The target is ADP-ribosylation factor from Hexamita inflata, a member of a family of small GTPases involved in membrane traffic.

Target sequence: MGQSLQQYISYSDYKILMLGLDGVGKTQLLYRLKTKKQIAPNPTTGFNVEILQLKHKRPITIWDIGGQEQRRELWVHYLQNTQLVMYVIDSTDRDPDRIQQSKNELEKLLNYEQLANIPFVILFNKTDLPQAMNNKEIQDIFKISIDLKQIITSHKTLATKTTATSNKSVKQILKLLERVIIGNK

The site centres on a hydrophobic patch formed by target strand residues F47, V49, I51 and W63. On one side lie the helical residues R71, L74, H77 and Y78, and on another is the target's N-terminal stretch, including L5, Y8, I9, Y11 and D13.

The starting design is a 69-residue minibinder with three helices: MKTISERVREVLAIAERMGDDEVMEYMMALAYLLVKIAAYPDGSNKKYKKLFDELEKIFYELVEEKLKQ

Predicted starting complex, target first:
């Protein structure tokens, strides 16, 4: 058993996990947050990690973990030292089985002891498309209110609608992250 | 000669197959260093490259140790 990892590396960054089922648009959103450019991302196996600089100069590291069914069992291994969870839901995916899978995975995350008291930001993505769920549908299906601070289980939670292809939406997410990480107690 | 990105992908595959928390921590440190190396391309990443090589060696030693248990 070698020396502790802390002797080799210090994590001063805020660690964010970006989770959600496959196909919800996590990777595109990550690269929009990093580059502010619209990129057509290729699917990846494993994960993507990027460093974002907040206006207060403390960097954020966002870990985009693969959401395919076989990979969801691995999410538990990424939870340590997480300071915020971004959970992404495809607001256009109306398949009842996919909706139930998304709800089940979110419920598991909200109940992990490793994530106790960690804030959740829930992003209902792809709202630019006509088949996207409206706020009433989101409330009925997920029991989540858009743009209101709420407590779900024991977590301070904020849910909002996003469109990864919109500069305005990306800027709103960045401001939200800054508020939740730095200013929210 | 493999790139740092290719080396991280190999480390990732091993760590996720094992599911061991300590092995996963070293894998995540290597992935973080990859991102740091990419963020500072002008010589200022030599420290991160050296640390990456050191932690990669430790990762494989840890994997070998865990597999023998």

All structures and outcomes here come from computational prediction and assessment of the interface, not from measurement. Each mutant is built on and compared with the baseline, the best design so far, and substitutions always refer to the binder.

## Mutant 1

How does the starting design respond to E16Q + E22R + L55Y, one substitution in each helix?

It ranks far worse, so the baseline stays. Originally, binder E16 forms a salt bridge with target R71, rests against L74 and hydrogen-bonds to Y78. Binder L55 lies against target L5 and Y8, while binder E22 only grazes target M1. The mutant cannot be placed reliably. Lost charge pairing or crowding by tyrosine could be responsible, but neither is isolated.

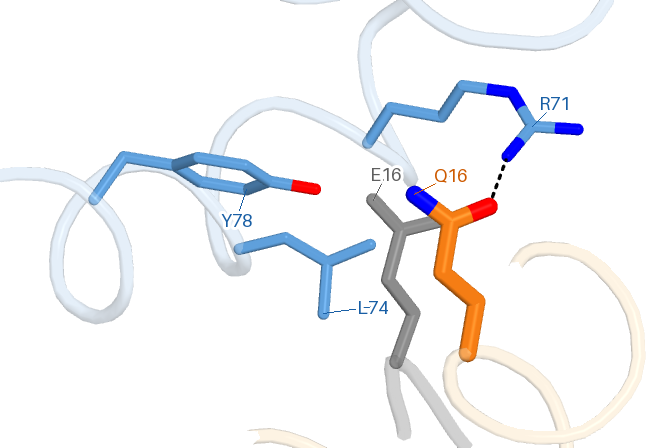
E16Q beside target R71, L74 and Y78, with the old side chain gray, the new one orange and target residues blue. Here and below, any dashes link polar atoms that lie close in one sampled model; some don't hold up in repeat predictions, and the text doesn't count them.

## Mutant 2

What happens with G19A + M24F + E25Q, in the first loop and helix 2?

This mutant ranks better and becomes the baseline. Binder F24 keeps methionine's contacts with target H77 and Y78 and also reaches L74. Binder A19 retains a backbone hydrogen bond to target H77 and adds packing there, while binder Q25 settles against target Q80. Fuller coverage of this edge plausibly outweighs the hydrogen bonds lost from binder E16 to target Y78 and from binder Y26 to the target Q3 backbone.

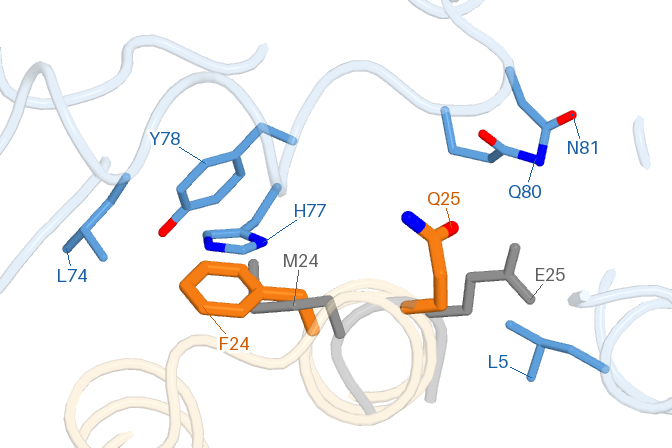
M24F and E25Q with target L74, H77, Y78 and Q80.

## Mutant 3

Where does D20S + A39I, also in the first loop and helix 2, leave the design?

It ranks far worse and is discarded. In the baseline, binder D20 only brushes target H77, and binder A39 has no lasting partner. These contacts do not explain the drop, and the mutant yields no trustworthy bound model.

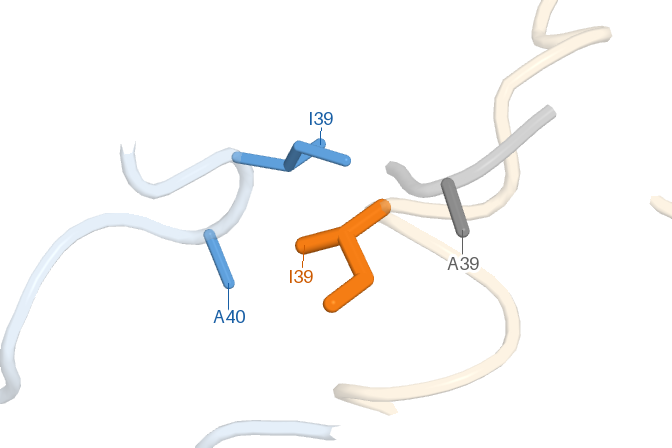
Binder A39I, laid onto the baseline's pose, near the target's own I39 and A40.

## Mutant 4

What about S5T + A19G + Q25E, a helix 1 substitution joined to two reversions?

The combination ranks worse, so A19 and Q25 remain. Binder G19 keeps the backbone hydrogen bond to target H77 but has no methyl group to pack there, and binder E25 only skims target Q80 and L5. Position 5 stays out of contact. This suggests that F24 is not the only useful part of mutant 2.

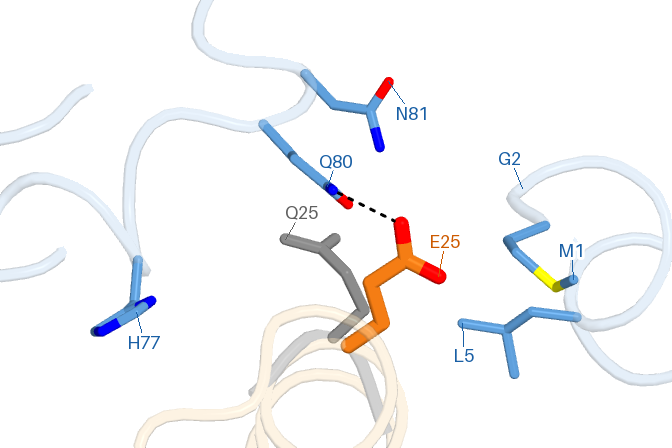
Q25E with target L5, H77, Q80 and N81.

## Mutant 5

How does M28Y + L51F fare, placing aromatic rings in helices 2 and 3?

It ranks worse, and neither is kept. Binder M28 sits against target W63 and Y78, whereas tyrosine keeps W63 but trades Y78 for Y11 and K15. Binder F51 meets target Y8, as leucine does. Elsewhere, packing with target Q80 and I51 disappears, as does the hydrogen bond to D13. Flexible methionine may fit the aromatic patch more easily than a rigid ring, though F51 could also contribute.

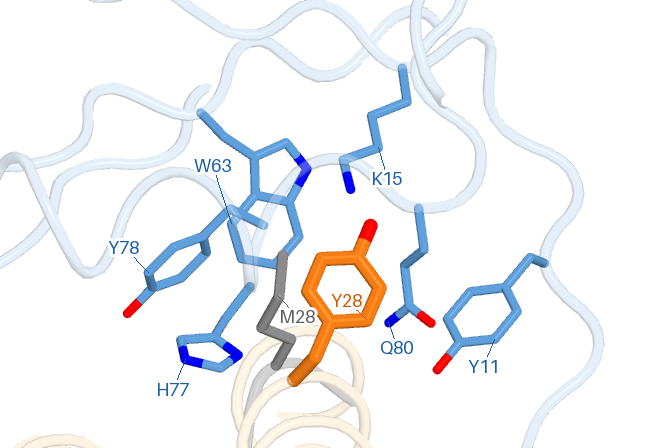
M28Y among target Y11, K15, W63 and Y78.

## Mutant 6

What follows from Y26M + Y32T + L55I, across helices 2 and 3?

The result ranks worse, leaving the baseline unchanged. Binder M26 keeps target L5 and reaches M1, but loses tyrosine's hydrogen bond to S4. Binder T32 gives up packing with target I9 and the hydrogen bond to D13. Binder I55 retains target Y8 but not L5. All three shed contacts with the target's N-terminal stretch, a likely collective cause.

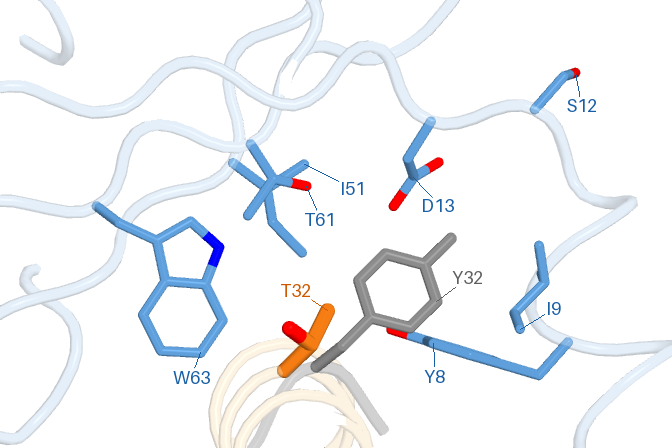
Y32T with target I9, D13 and W63.

## Mutant 7

How does F24L + M27V, a pair in helix 2, compare?

It ranks worse and is set aside. Binder L24 still touches target H77 and Y78 but falls short of L74, while binder V27 keeps target F47 and loses Y78. Hydrogen bonds to target Y78 and the Q3 backbone return, and binder I58 reaches target M1, apparently without compensating. The smaller side chains probably fill this hydrophobic surface less well, and valine is also a poorer helix former.

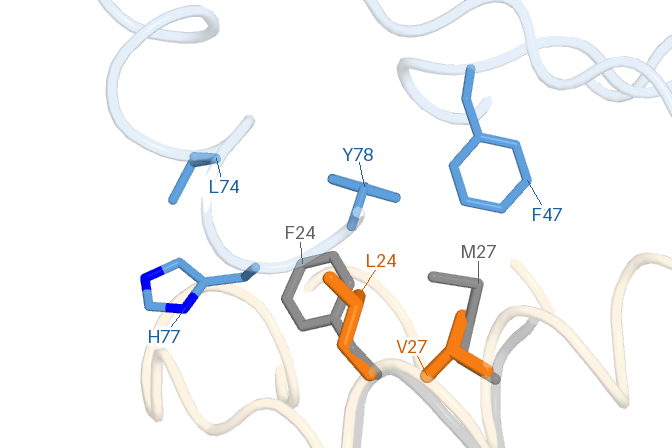
F24L and M27V facing target F47, L74, H77 and Y78.

## Mutant 8

What is the effect of A31N + E54A, in helices 2 and 3?

This pair ranks worse, and the baseline holds. Like alanine, binder N31 lies against target F47 and W63, but pressing a polar amide onto aromatic rings likely costs it favorable interactions with water. Binder A54 loses a faint contact with target Y8, and binder L12 parts from target T45. Position 31 is the more plausible cause, though it is not tested alone.

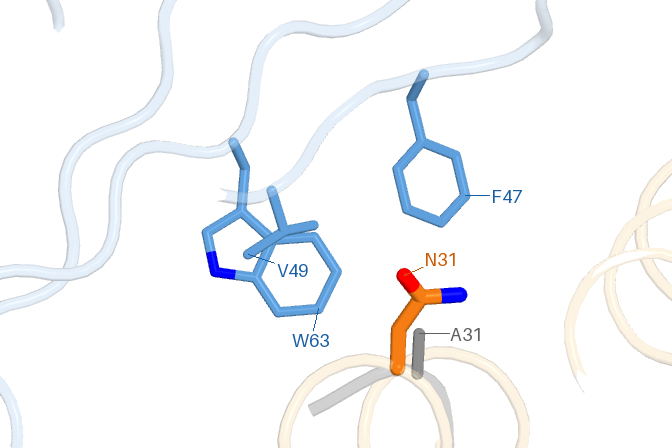
A31N next to target F47, V49 and W63.

## Mutant 9

Where does D21N + L51Q rank, with new amides in helices 2 and 3?

It ranks better, and both substitutions enter the baseline. Binder N21 hydrogen-bonds to target H77 as aspartate does, but without the charge. Binder Q51 replaces leucine's packing against target Y8 with a hydrogen bond to that residue's backbone. An amide suits an accessible backbone group, which may explain the gain, although neutralizing position 21 could matter too.

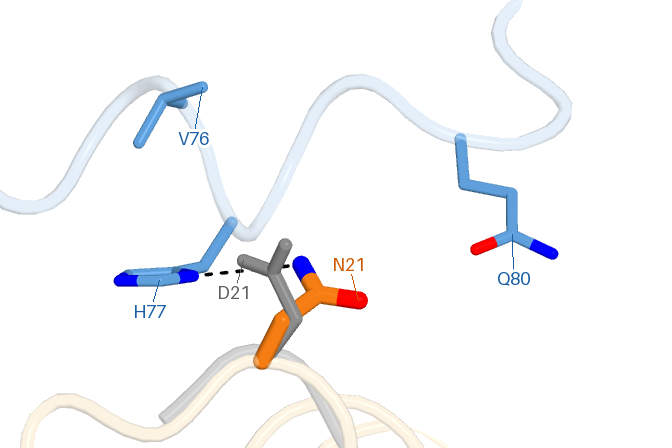
D21N with target V76, H77 and Q80.

## Mutant 10

What does M27L + L34E do within helix 2?

The mutant ranks better and is carried forward. Binder L27 keeps target F47 but loses Y78, and binder L12 gains target G46. Neither residue at position 34 holds a target contact, so the contacts explain little. Leucine may offer a better shape or helical fit than the valine of mutant 7, which also lacks the Y78 contact, or E34 may act indirectly.

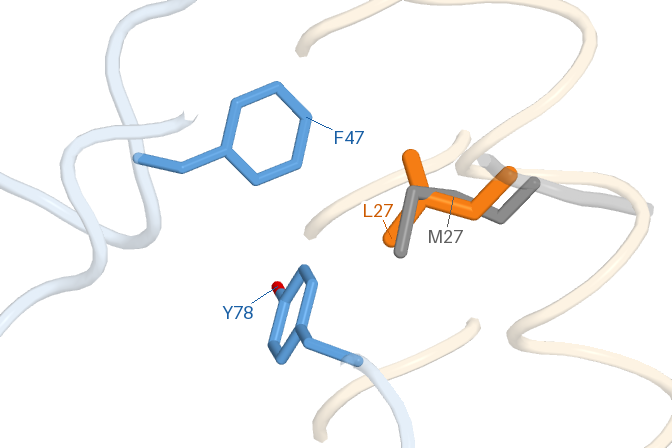
M27L beside target F47 and Y78.

## Mutant 11

How does the design take Y32W + E65S, in helices 2 and 3?

It ranks about the same, so the baseline is retained. Binder W32 covers target I9, Y11 and D13 as tyrosine does, and adds a hydrogen bond to D13 that the current baseline lacks. Position 65 is away from the interface. Either ring appears adequate here, and the extra bond brings no evident advantage.

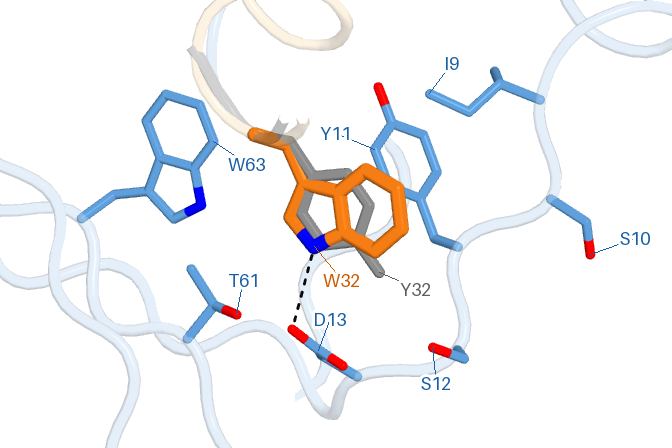
Y32W alongside target I9, Y11, D13 and W63.

## Mutant 12

What comes of A29L + Y32V + A39R, spread along helix 2?

The ranking is essentially unchanged, and none is adopted. Binder L29 keeps target L5 and I9 but loses the backbone hydrogen bond to Y11. Binder V32 leaves the target's N-terminal stretch for W63, and binder R39 hydrogen-bonds to the target I51 backbone. Helix 3 gains contacts with target Y8, while some with G46, L74 and H77 are lost. Gains and losses seem to cancel, so a ring at position 32 is not indispensable.

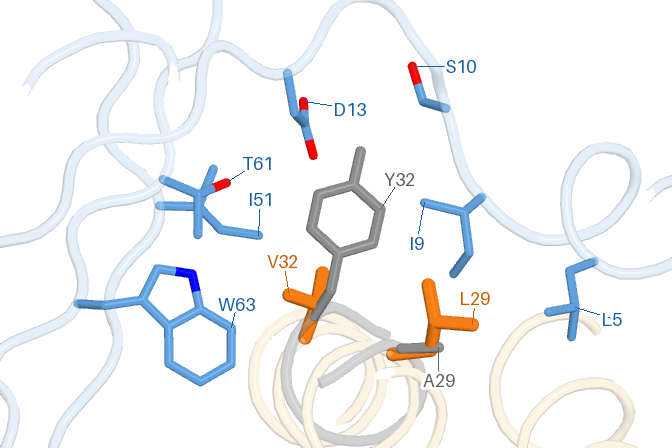
Y32V and A29L with target L5, I9, D13 and W63.

## Mutant 13

How does I4V + E61K, in helices 1 and 3, turn out?

It ranks about level with the baseline, which stays. Neither position engages the target consistently, before or after. That probably explains why even a charge reversal makes little difference.

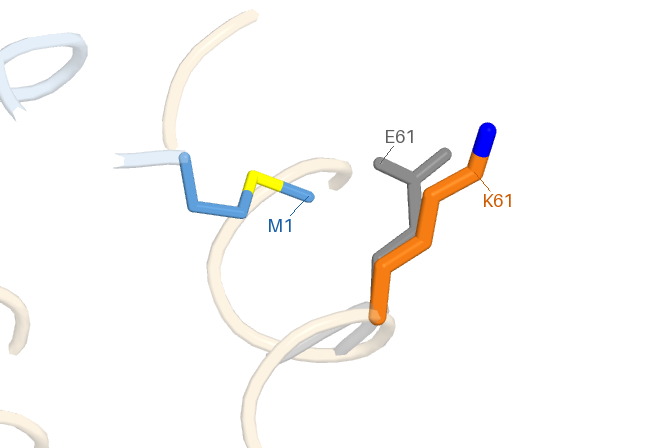
E61K shown with target M1.

## Mutant 14

What happens when I4V + A39R brings two earlier substitutions together?

This design ranks about the same and is not kept. Binder A39 only grazes target I51, whereas arginine lies against it but also approaches the positively charged target K34. Binder Y32 gains a hydrogen bond to target S12, and binder V4 remains out of contact. Repulsion may offset the added interactions.

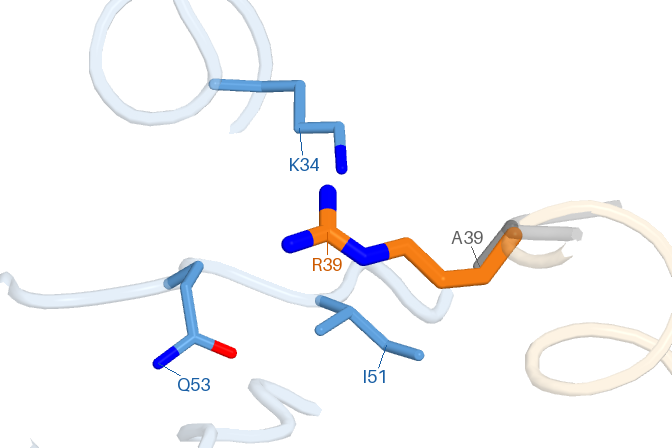
A39R near target K34, I51 and Q53.

## Mutant 15

Where does F24W + V35D, both in helix 2, stand?

It ranks far worse and is dropped. In the baseline, binder F24 spans target L74, H77 and Y78, and binder V35 meets target V49 and I51. No dependable complex emerges for the mutant. Aspartate would put a charge against hydrophobic strand residues, and tryptophan might overfill its site, so either could be at fault.

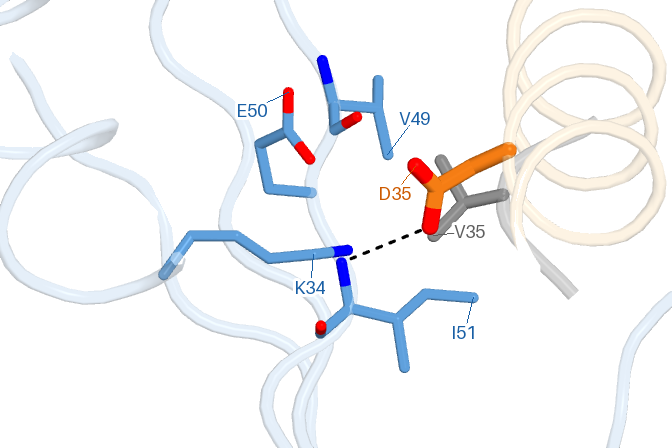
V35D with target K34, V49, E50 and I51.

## Mutant 16

What results from Y26W + E61V, in helices 2 and 3?

The two rank on a par with the baseline and are not retained. Binder W26 keeps target L5 and extends to Y8, while binder L12 loses target G46. Position 61 remains uninvolved. There seems to be room for a larger ring at position 26, but little reward.

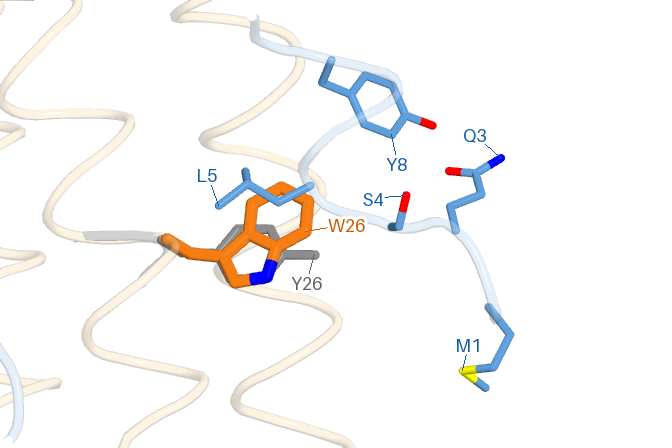
Y26W beside target S4, L5 and Y8.

## Mutant 17

How does E16A + V35F, in helices 1 and 2, compare?

It ranks far worse, and the baseline stands. Binder A16 loses the salt bridge to target R71 and scarcely reaches L74. Binder F35 keeps target V49 and I51 and adds E50. Nearby, binder A29 and Y32 lose contacts with target Y11, and binder L33 leaves target I9, despite gains at target W63 and Y8. The missing charge pair, a helix displaced by the bulky ring, or both could account for the drop.

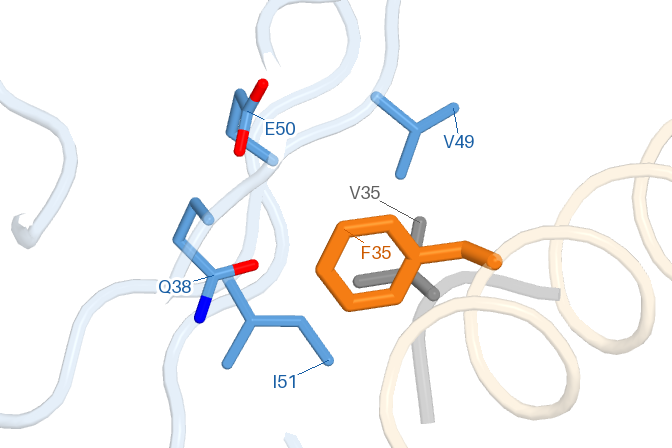
V35F with target Q38, V49, E50 and I51.

## The resulting design

The best design is mutant 10, carrying G19A + D21N + M24F + E25Q + M27L + L34E + L51Q. It ranks far better than the start, and its interface is predicted with confidence.

Final sequence: MKTISERVREVLAIAERMADNEVFQYLMALAYLEVKIAAYPDGSNKKYKKQFDELEKIFYELVEEKLKQ

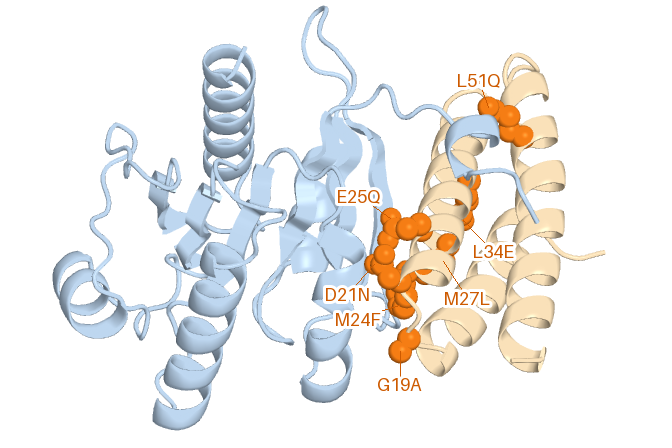
The final complex, with the target pale blue, the binder pale orange and side chains that differ from the start as orange spheres.

## What this target wants

The predictions favor a hydrophobic face on helix 2 with closely matched side-chain sizes. Binder F24 spans target L74, H77 and Y78. Binder L27, flexible M28 and small A31 cover target F47, W63 and Y78, and compact binder V35 meets target V49 and I51. From helix 1, binder L12 lies against target G46 and F47. The target's N-terminal stretch is held by binder Y26, A29, Y32, L33, L55 and I58, with tryptophan tolerated at 26 or 32.

Around this core, the models favor polar partners: acidic binder E16 for target R71, binder amides N21 and Q25 for target H77, and binder R9 and Q51 for the backbones of target F47 and Y8, respectively.

The predictions argue against removing the charge at binder position 16, shrinking 24 and 27 together, or placing a ring at 28, a polar group at 31, or charge or bulk at 35. D20S + A39I is also disfavored, for unclear reasons. Because every mutant combines substitutions, these preferences for individual positions remain inferences.